Designing a nanobody against a thiamine-binding protein domain-containing protein

The site on this target, a thiamine-binding protein domain-containing protein, posed a problem of mixed chemistry. Its largely helical surface set valines among acidic and polar side chains. A binder had to cover the nonpolar atoms while offering partners to the polar groups that it took away from water.

Target sequence, possibly a single domain of the protein: MATVTAGFQVLPNGKDVDTDGVIPKIVEVVQNSGLTYHVGPMETVIEGSIDDVFNVIKSAQQVGIDEGASDVLTNIKLHYHKDGVSIKDKLTHVNEGMQGK

Starting nanobody: QVQLVETGGGSVQAGDSLTLSCAASERFYFFAAIGWYRQVPGKEREPVAALRVHTGSTNYADSVEGRFTISRDNAKNTMYLRMSSLKPEDTAVYYCAALRLLSRDESEIYWGQGTQVTVSS

The two are predicted to dock like this:
Amino acid sequence: MATVTAGFQVLPNGKDVDTDGVIPKIVEVVQNSGLTYHVGPMETVIEGSIDDVFNVIKSAQQVGIDEGASDVLTNIKLHYHKDGVSIKDKLTHVNEGMQGK
Amino acid sequence: QVQLVETGGGSVQAGDSLTLSCAASERFYFFAAIGWYRQVPGKEREPVAALRVHTGSTNYADSVEGRFTISRDNAKNTMYLRMSSLKPEDTAVYYCAALRLLSRDESEIYWGQGTQVTVSS
């Protein structure tokens, strides 16, 4: 099964939801997933099988609901290649360019 | 504080089936793994079955493989151990457990209070 990379952002909506309190809980879910991950300022990136990636994103959405959101908008960017895709490969090109300077 | 509560223990005869339940006070998605251990008096607590929360993969001790099945119901925050073809050697106190990764270098295992299973020959 090919490794995919997904960037995602969970946007909980609702008048009683503490959106700042949701973010650390989503990070905890990702941390406990065992998947390789990177937490960025705009989104969280995870790496794994497509099934594992979507299972984690589903849990992250549920955090929003469990914390009081009436609905959740989840932005997902998924990068699939038949031979796999990794976070390390994406960052290697950036780091090599910086070191070349 | 995470609380785990086992139910379903009891006395049965060899060859019978029994299902244990464990209710958690936190959603399972906060744990890396959940599972069952057992302890015979005078011996160390030993693993029986484990489930990795986010992949669904399972592990069983050799002595129970093919006879025991771990499962869960995420909506009810409850996991189960279905035990079939029980043997007197399965007599023990059974504990549910949950592994939580707290930080880069820190993890914690939460334990239930235990439930007695007694299998008579």

Residues are numbered sequentially along each chain, not by an antibody scheme. The structures, and the effect of every substitution, were computed predictions rather than measurements.

In the starting model, CDR1 lay against target Lys25, Glu28, Val29 and Asn32 and a helical stretch from Ser59 to Asp66. CDR2 met target Ser33 and Asp52, while CDR3 reached Glu28, Gln31 and Asn32. Each step was made on the best design so far and compared with it, and only substitutions that ranked higher were carried forward.

1. Phe30→Ile in CDR1 reduced predicted binding. The phenyl ring had rested against target Lys25, Glu28 and Val29, whereas the smaller isoleucine reached only Glu28. Binder Tyr29 lost target Ser59 and Gln62 and switched its hydrogen bond from Asp66 to Glu67, while binder His54 gained contact with target Val29 and Asn32. The ring may therefore have helped to position its neighbour as well as covering surface.

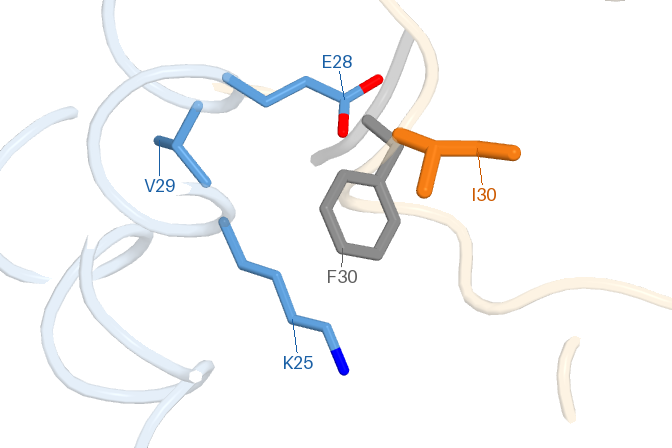
Phe30→Ile is shown beside target Lys25, Glu28 and Val29, with the old side chain gray, the new one orange and the target residues blue. Each close-up shows one of several predicted models, with close polar atoms joined by dashes; some don't hold up in repeat predictions, and the text doesn't count them.

2. Arg100→Leu in CDR3 ranked far lower. Arginine had formed a salt bridge with target Glu28, and the variant could not be placed reliably on the target. Leucine has no charge to offer a carboxylate, which probably explained the loss.

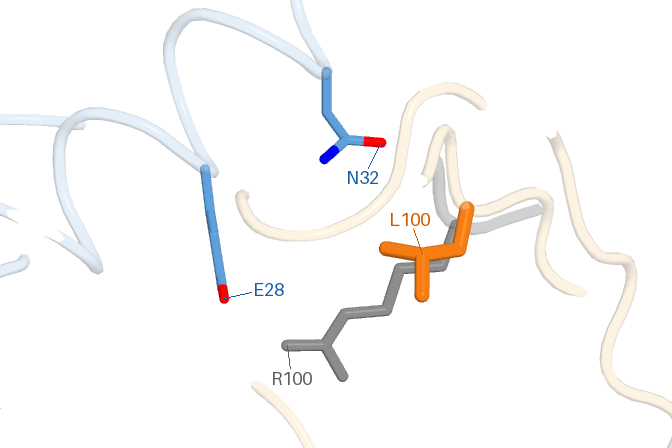
Arg100→Leu is shown with target Glu28 and Asn32.

3. With Tyr29→Asn in CDR1, predicted affinity fell steeply. Tyrosine had lain against target Val29, Ser59, Gln62 and Val63 and hydrogen-bonded to Asp66. No dependable binding mode emerged with asparagine, which was probably too short and polar to cover the valines and still reach the acid.

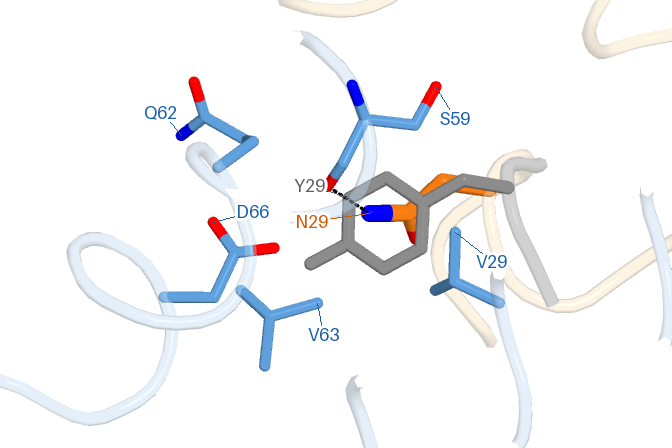
Tyr29→Asn is shown among target Val29, Ser59, Gln62, Val63 and Asp66.

4. Tyr29→Asn together with Ala32→Asn, both in CDR1, greatly reduced predicted binding. The alanine had used its backbone to hydrogen-bond to target Asn32, and the variant's contacts were uncertain. Losing the tyrosine had been very costly by itself, so this showed only that the second substitution did not rescue it.

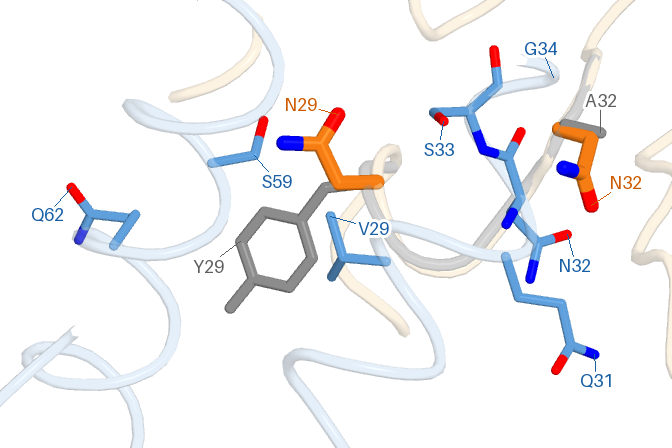
Tyr29→Asn and Ala32→Asn are overlaid on the earlier design's pose, near target Val29, Asn32, Ser59 and Gln62.

5. His54→Lys in CDR2 ranked much lower. Histidine had sat against target Ser33, but the lysine variant had no trustworthy placement. A long, positively charged chain may have fitted poorly there, even with target Asp52 nearby.

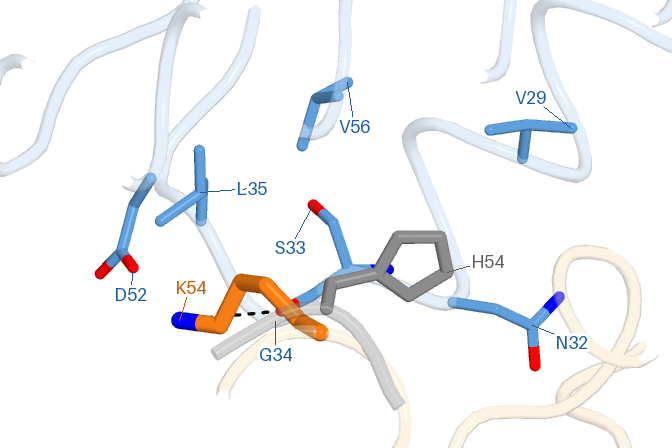
His54→Lys is shown with target residues including Ser33, Leu35, Asp52 and Val56.

6. Arg27→Gly in CDR1 brought a large fall in predicted affinity. It removed the side chain that had formed a salt bridge with target Asp66, and left the binding geometry unresolved. Besides giving up the charge, glycine may have loosened the loop.

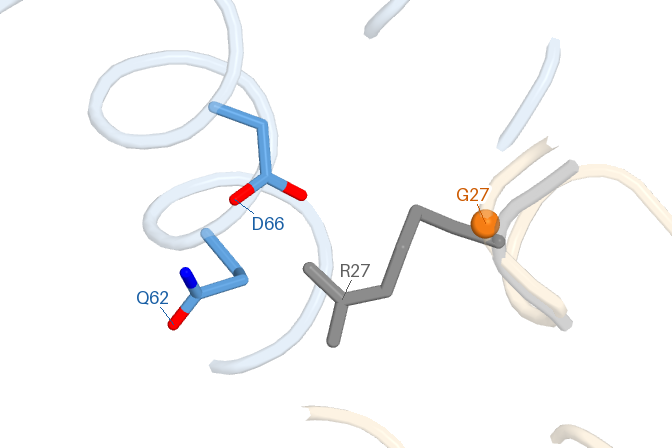
Arg27→Gly is shown beside target Gln62 and Asp66.

7. Phe31→Trp and Ala32→Ile, made together in CDR1, reduced predicted binding. Phenylalanine had only grazed target Asn32, to which the alanine backbone was bonded. The new complex was too uncertain to interpret. Added bulk might have disturbed the loop, but neither substitution could be blamed individually.

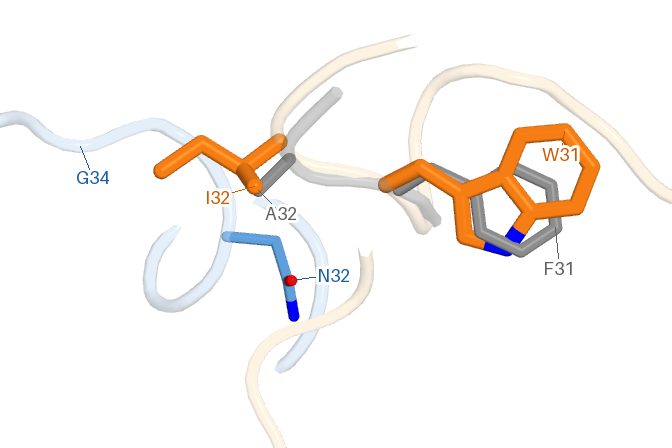
Phe31→Trp and Ala32→Ile appear with target Asn32 and Gly34.

8. Phe31→Gln in CDR1 with Arg100→Asn in CDR3 ranked far lower. The old side chains had supplied a faint contact with target Asn32 and the salt bridge to Glu28, respectively, and the variant found no convincing orientation. Step 2 made the missing charge a likely cause, although glutamine could have contributed.

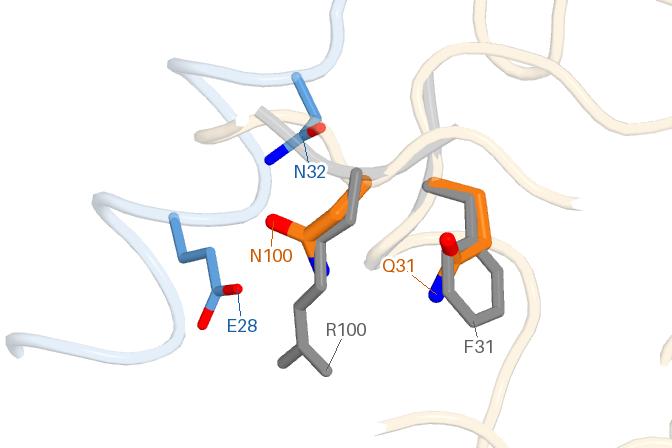
Phe31→Gln and Arg100→Asn are overlaid on the earlier design's pose, beside target Glu28 and Asn32.

9. After Arg27→Tyr, predicted affinity fell. Tyrosine still lay against target Asp66, but the salt bridge was gone. The penalty was smaller than with glycine, suggesting that a side chain here had some value even without a charge.

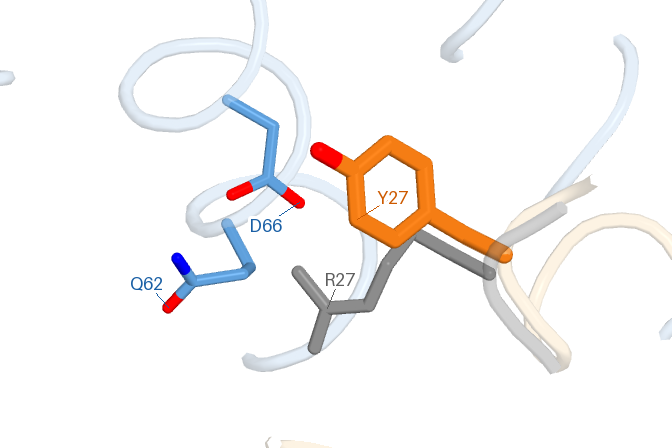
Arg27→Tyr is shown with target Gln62 and Asp66.

10. Phe31→Tyr in CDR1 and Leu102→Met in CDR3 together ranked lower. Tyrosine brushed target Asn32 much as phenylalanine had, while methionine did not maintain leucine's marginal contact with target Gln31. Such small differences did not clearly explain the result.

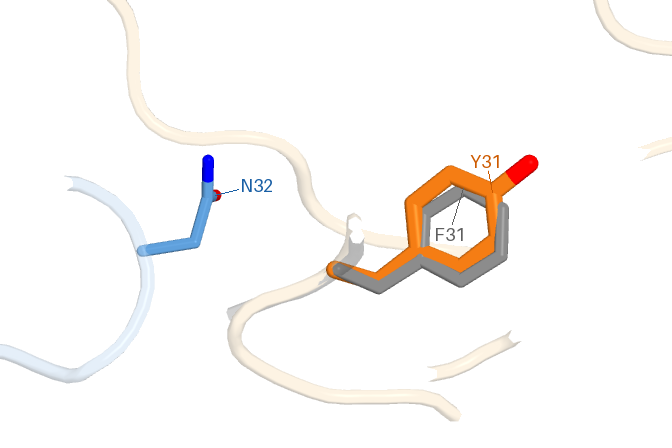
Phe31→Tyr appears next to target Asn32.

11. Arg27→Asn reduced predicted binding. A short, neutral amide could not reproduce the salt bridge to target Asp66, and the variant's position on the target was in doubt. As with glycine and tyrosine, the lost charge was a plausible reason.

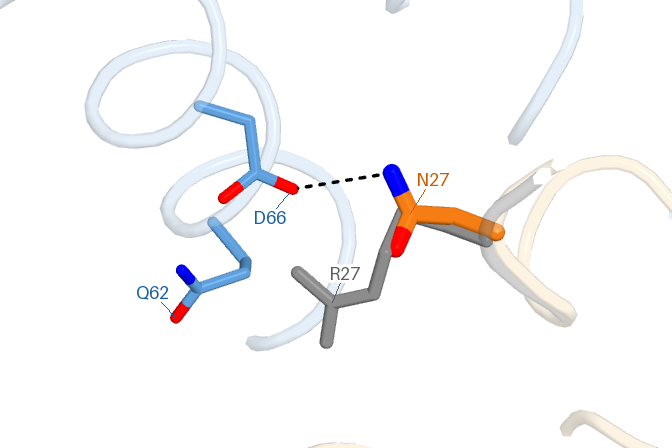
Arg27→Asn is shown near target Gln62 and Asp66.

12. Leu101→Lys in CDR3 improved predicted binding and gave the new best design so far. The backbone hydrogen bonds to target Gln31 and Asn32 persisted, though leucine's packing against Asn32 was lost. No new contact explained the gain. Lysine may simply have suited these polar surroundings better than a hydrophobic side chain did.

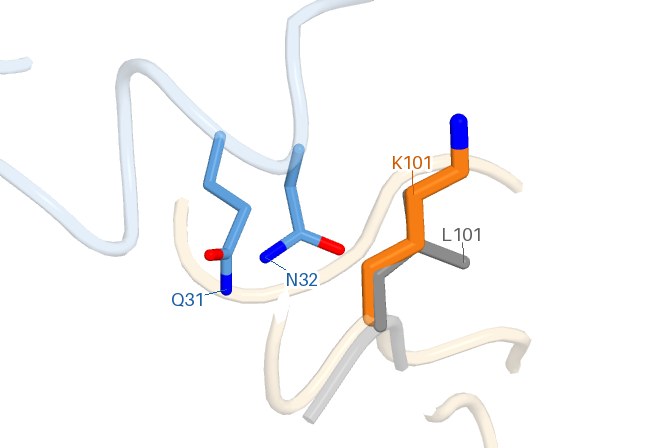
Leu101→Lys is shown beside target Gln31 and Asn32.

13. With Arg100→Glu, predicted affinity fell sharply. The salt bridge to target Glu28 was no longer possible, and no reliable complex was obtained. Like charges would be expected to repel, but neutral leucine had also fared very badly, pointing to a need for the positive partner itself.

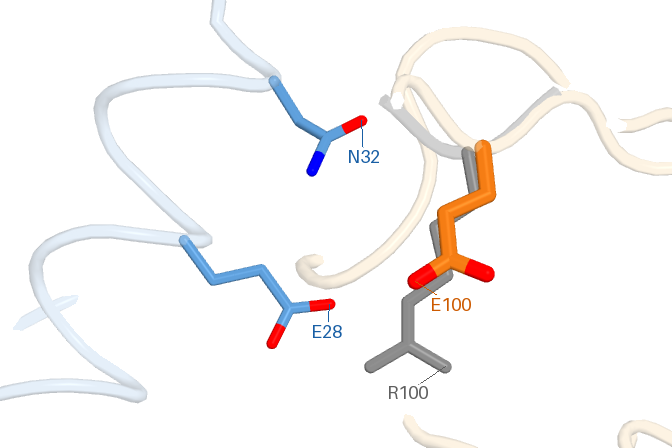
Arg100→Glu appears with target Glu28 and Asn32.

14. Phe31→Val ranked lower. Both side chains made only glancing contact with target Asn32, so the interface offered no explanation. Phenylalanine may instead have supported the shape of CDR1.

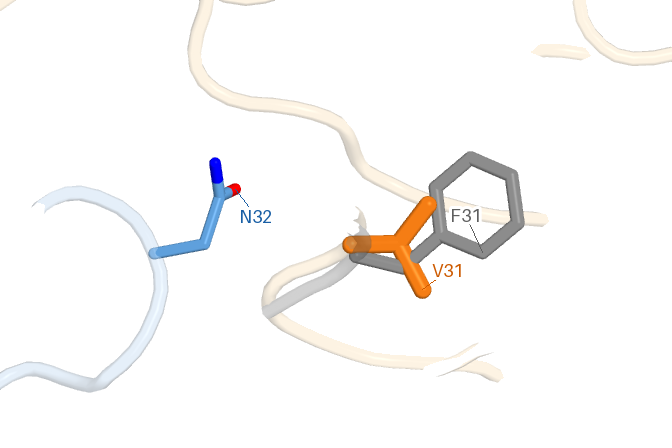
Phe31→Val is shown next to target Asn32.

15. With His54→Asn, predicted affinity rose, and the substitution was kept alongside Lys101. Asparagine preserved the contact with target Ser33, added hydrogen bonds to the backbone of target Asp52 and Val56, and bonded through its own backbone to target Asn55. A compact amide can both donate and accept hydrogen bonds, and apparently fitted against this helix better than histidine or lysine.

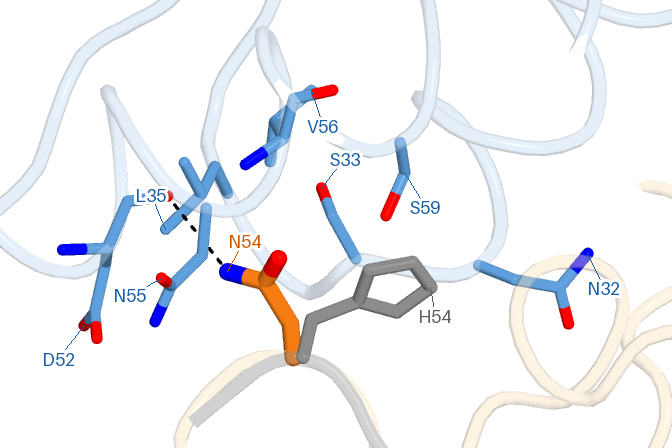
His54→Asn is shown with target residues including Ser33, Asp52, Asn55 and Val56.

16. Arg27→Asn, now made on the design carrying Lys101 and Asn54, again ranked lower. This time asparagine formed a hydrogen bond with target Asp66 in place of the salt bridge. A neutral bond to the same partner seemed an incomplete replacement for the charged pair.

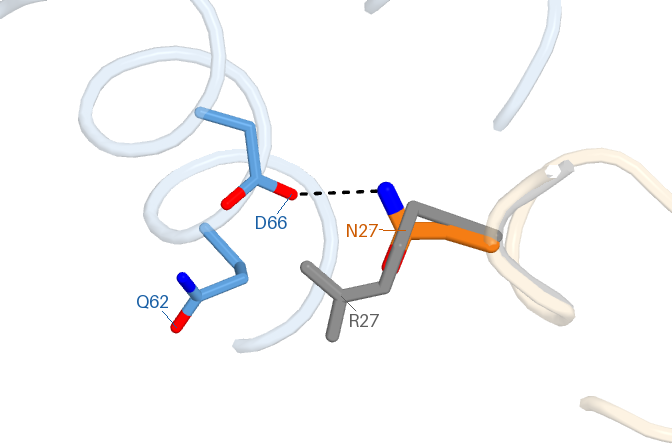
Arg27→Asn appears beside target Gln62 and Asp66.

17. Ala32→Arg in CDR1 with Thr55→Ser in CDR2 improved predicted binding, and both were kept. Arginine retained alanine's backbone hydrogen bond and packing with target Asn32, and added a hydrogen bond to the backbone of target Gln31. Meanwhile, binder Lys101 lost its backbone bond to that glutamine. Threonine had by now only skimmed target Asp52, and serine lightly touched both Asp52 and Asn55. The arginine's long reach offered one explanation, but neither substitution was tested alone.

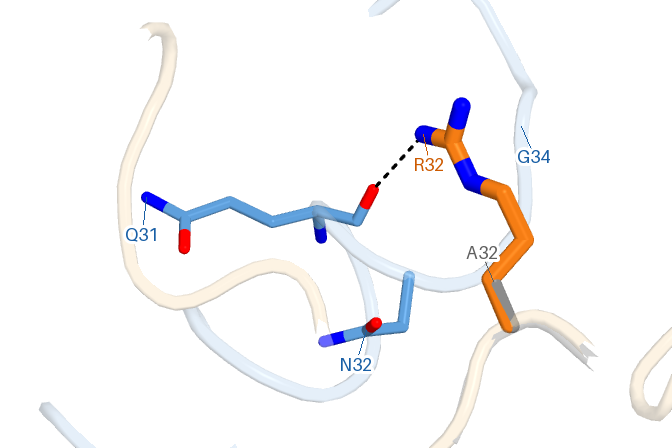
Ala32→Arg is shown with target Gln31, Asn32 and Gly34.

The best design overall carried Ala32→Arg, His54→Asn, Thr55→Ser and Leu101→Lys. It ranked far higher than the starting nanobody, and its interface was predicted with confidence.

Final nanobody: QVQLVETGGGSVQAGDSLTLSCAASERFYFFRAIGWYRQVPGKEREPVAALRVNSGSTNYADSVEGRFTISRDNAKNTMYLRMSSLKPEDTAVYYCAALRKLSRDESEIYWGQGTQVTVSS

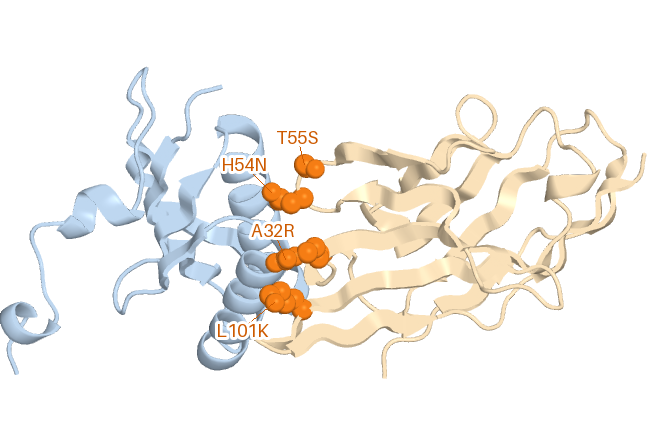
The whole final complex is shown with the target pale blue, the binder pale orange and the side chains that differ from the start as orange spheres.

Against this target, the predictions favored aromatic packing supported by salt bridges. Binder Tyr29 covered target Val29 and Val63 while bonding to Asp66, and binder Phe30 lay along target Lys25 and Glu28. Arginines at binder positions 27 and 100 paired with target Asp66 and Glu28, respectively.

Around these anchors, the predictions favored polar residues: a compact asparagine at binder position 54 to meet the target's backbone, lysine at 101 beside target Asn32, and arginine at 32 in combination with serine at 55. They argued against removing the positive charge at binder positions 27 or 100, shrinking the aromatics at 29 or 30, and placing lysine at 54. Binder Phe31 also seemed best retained despite its slight contact, since every variant that replaced it ranked lower.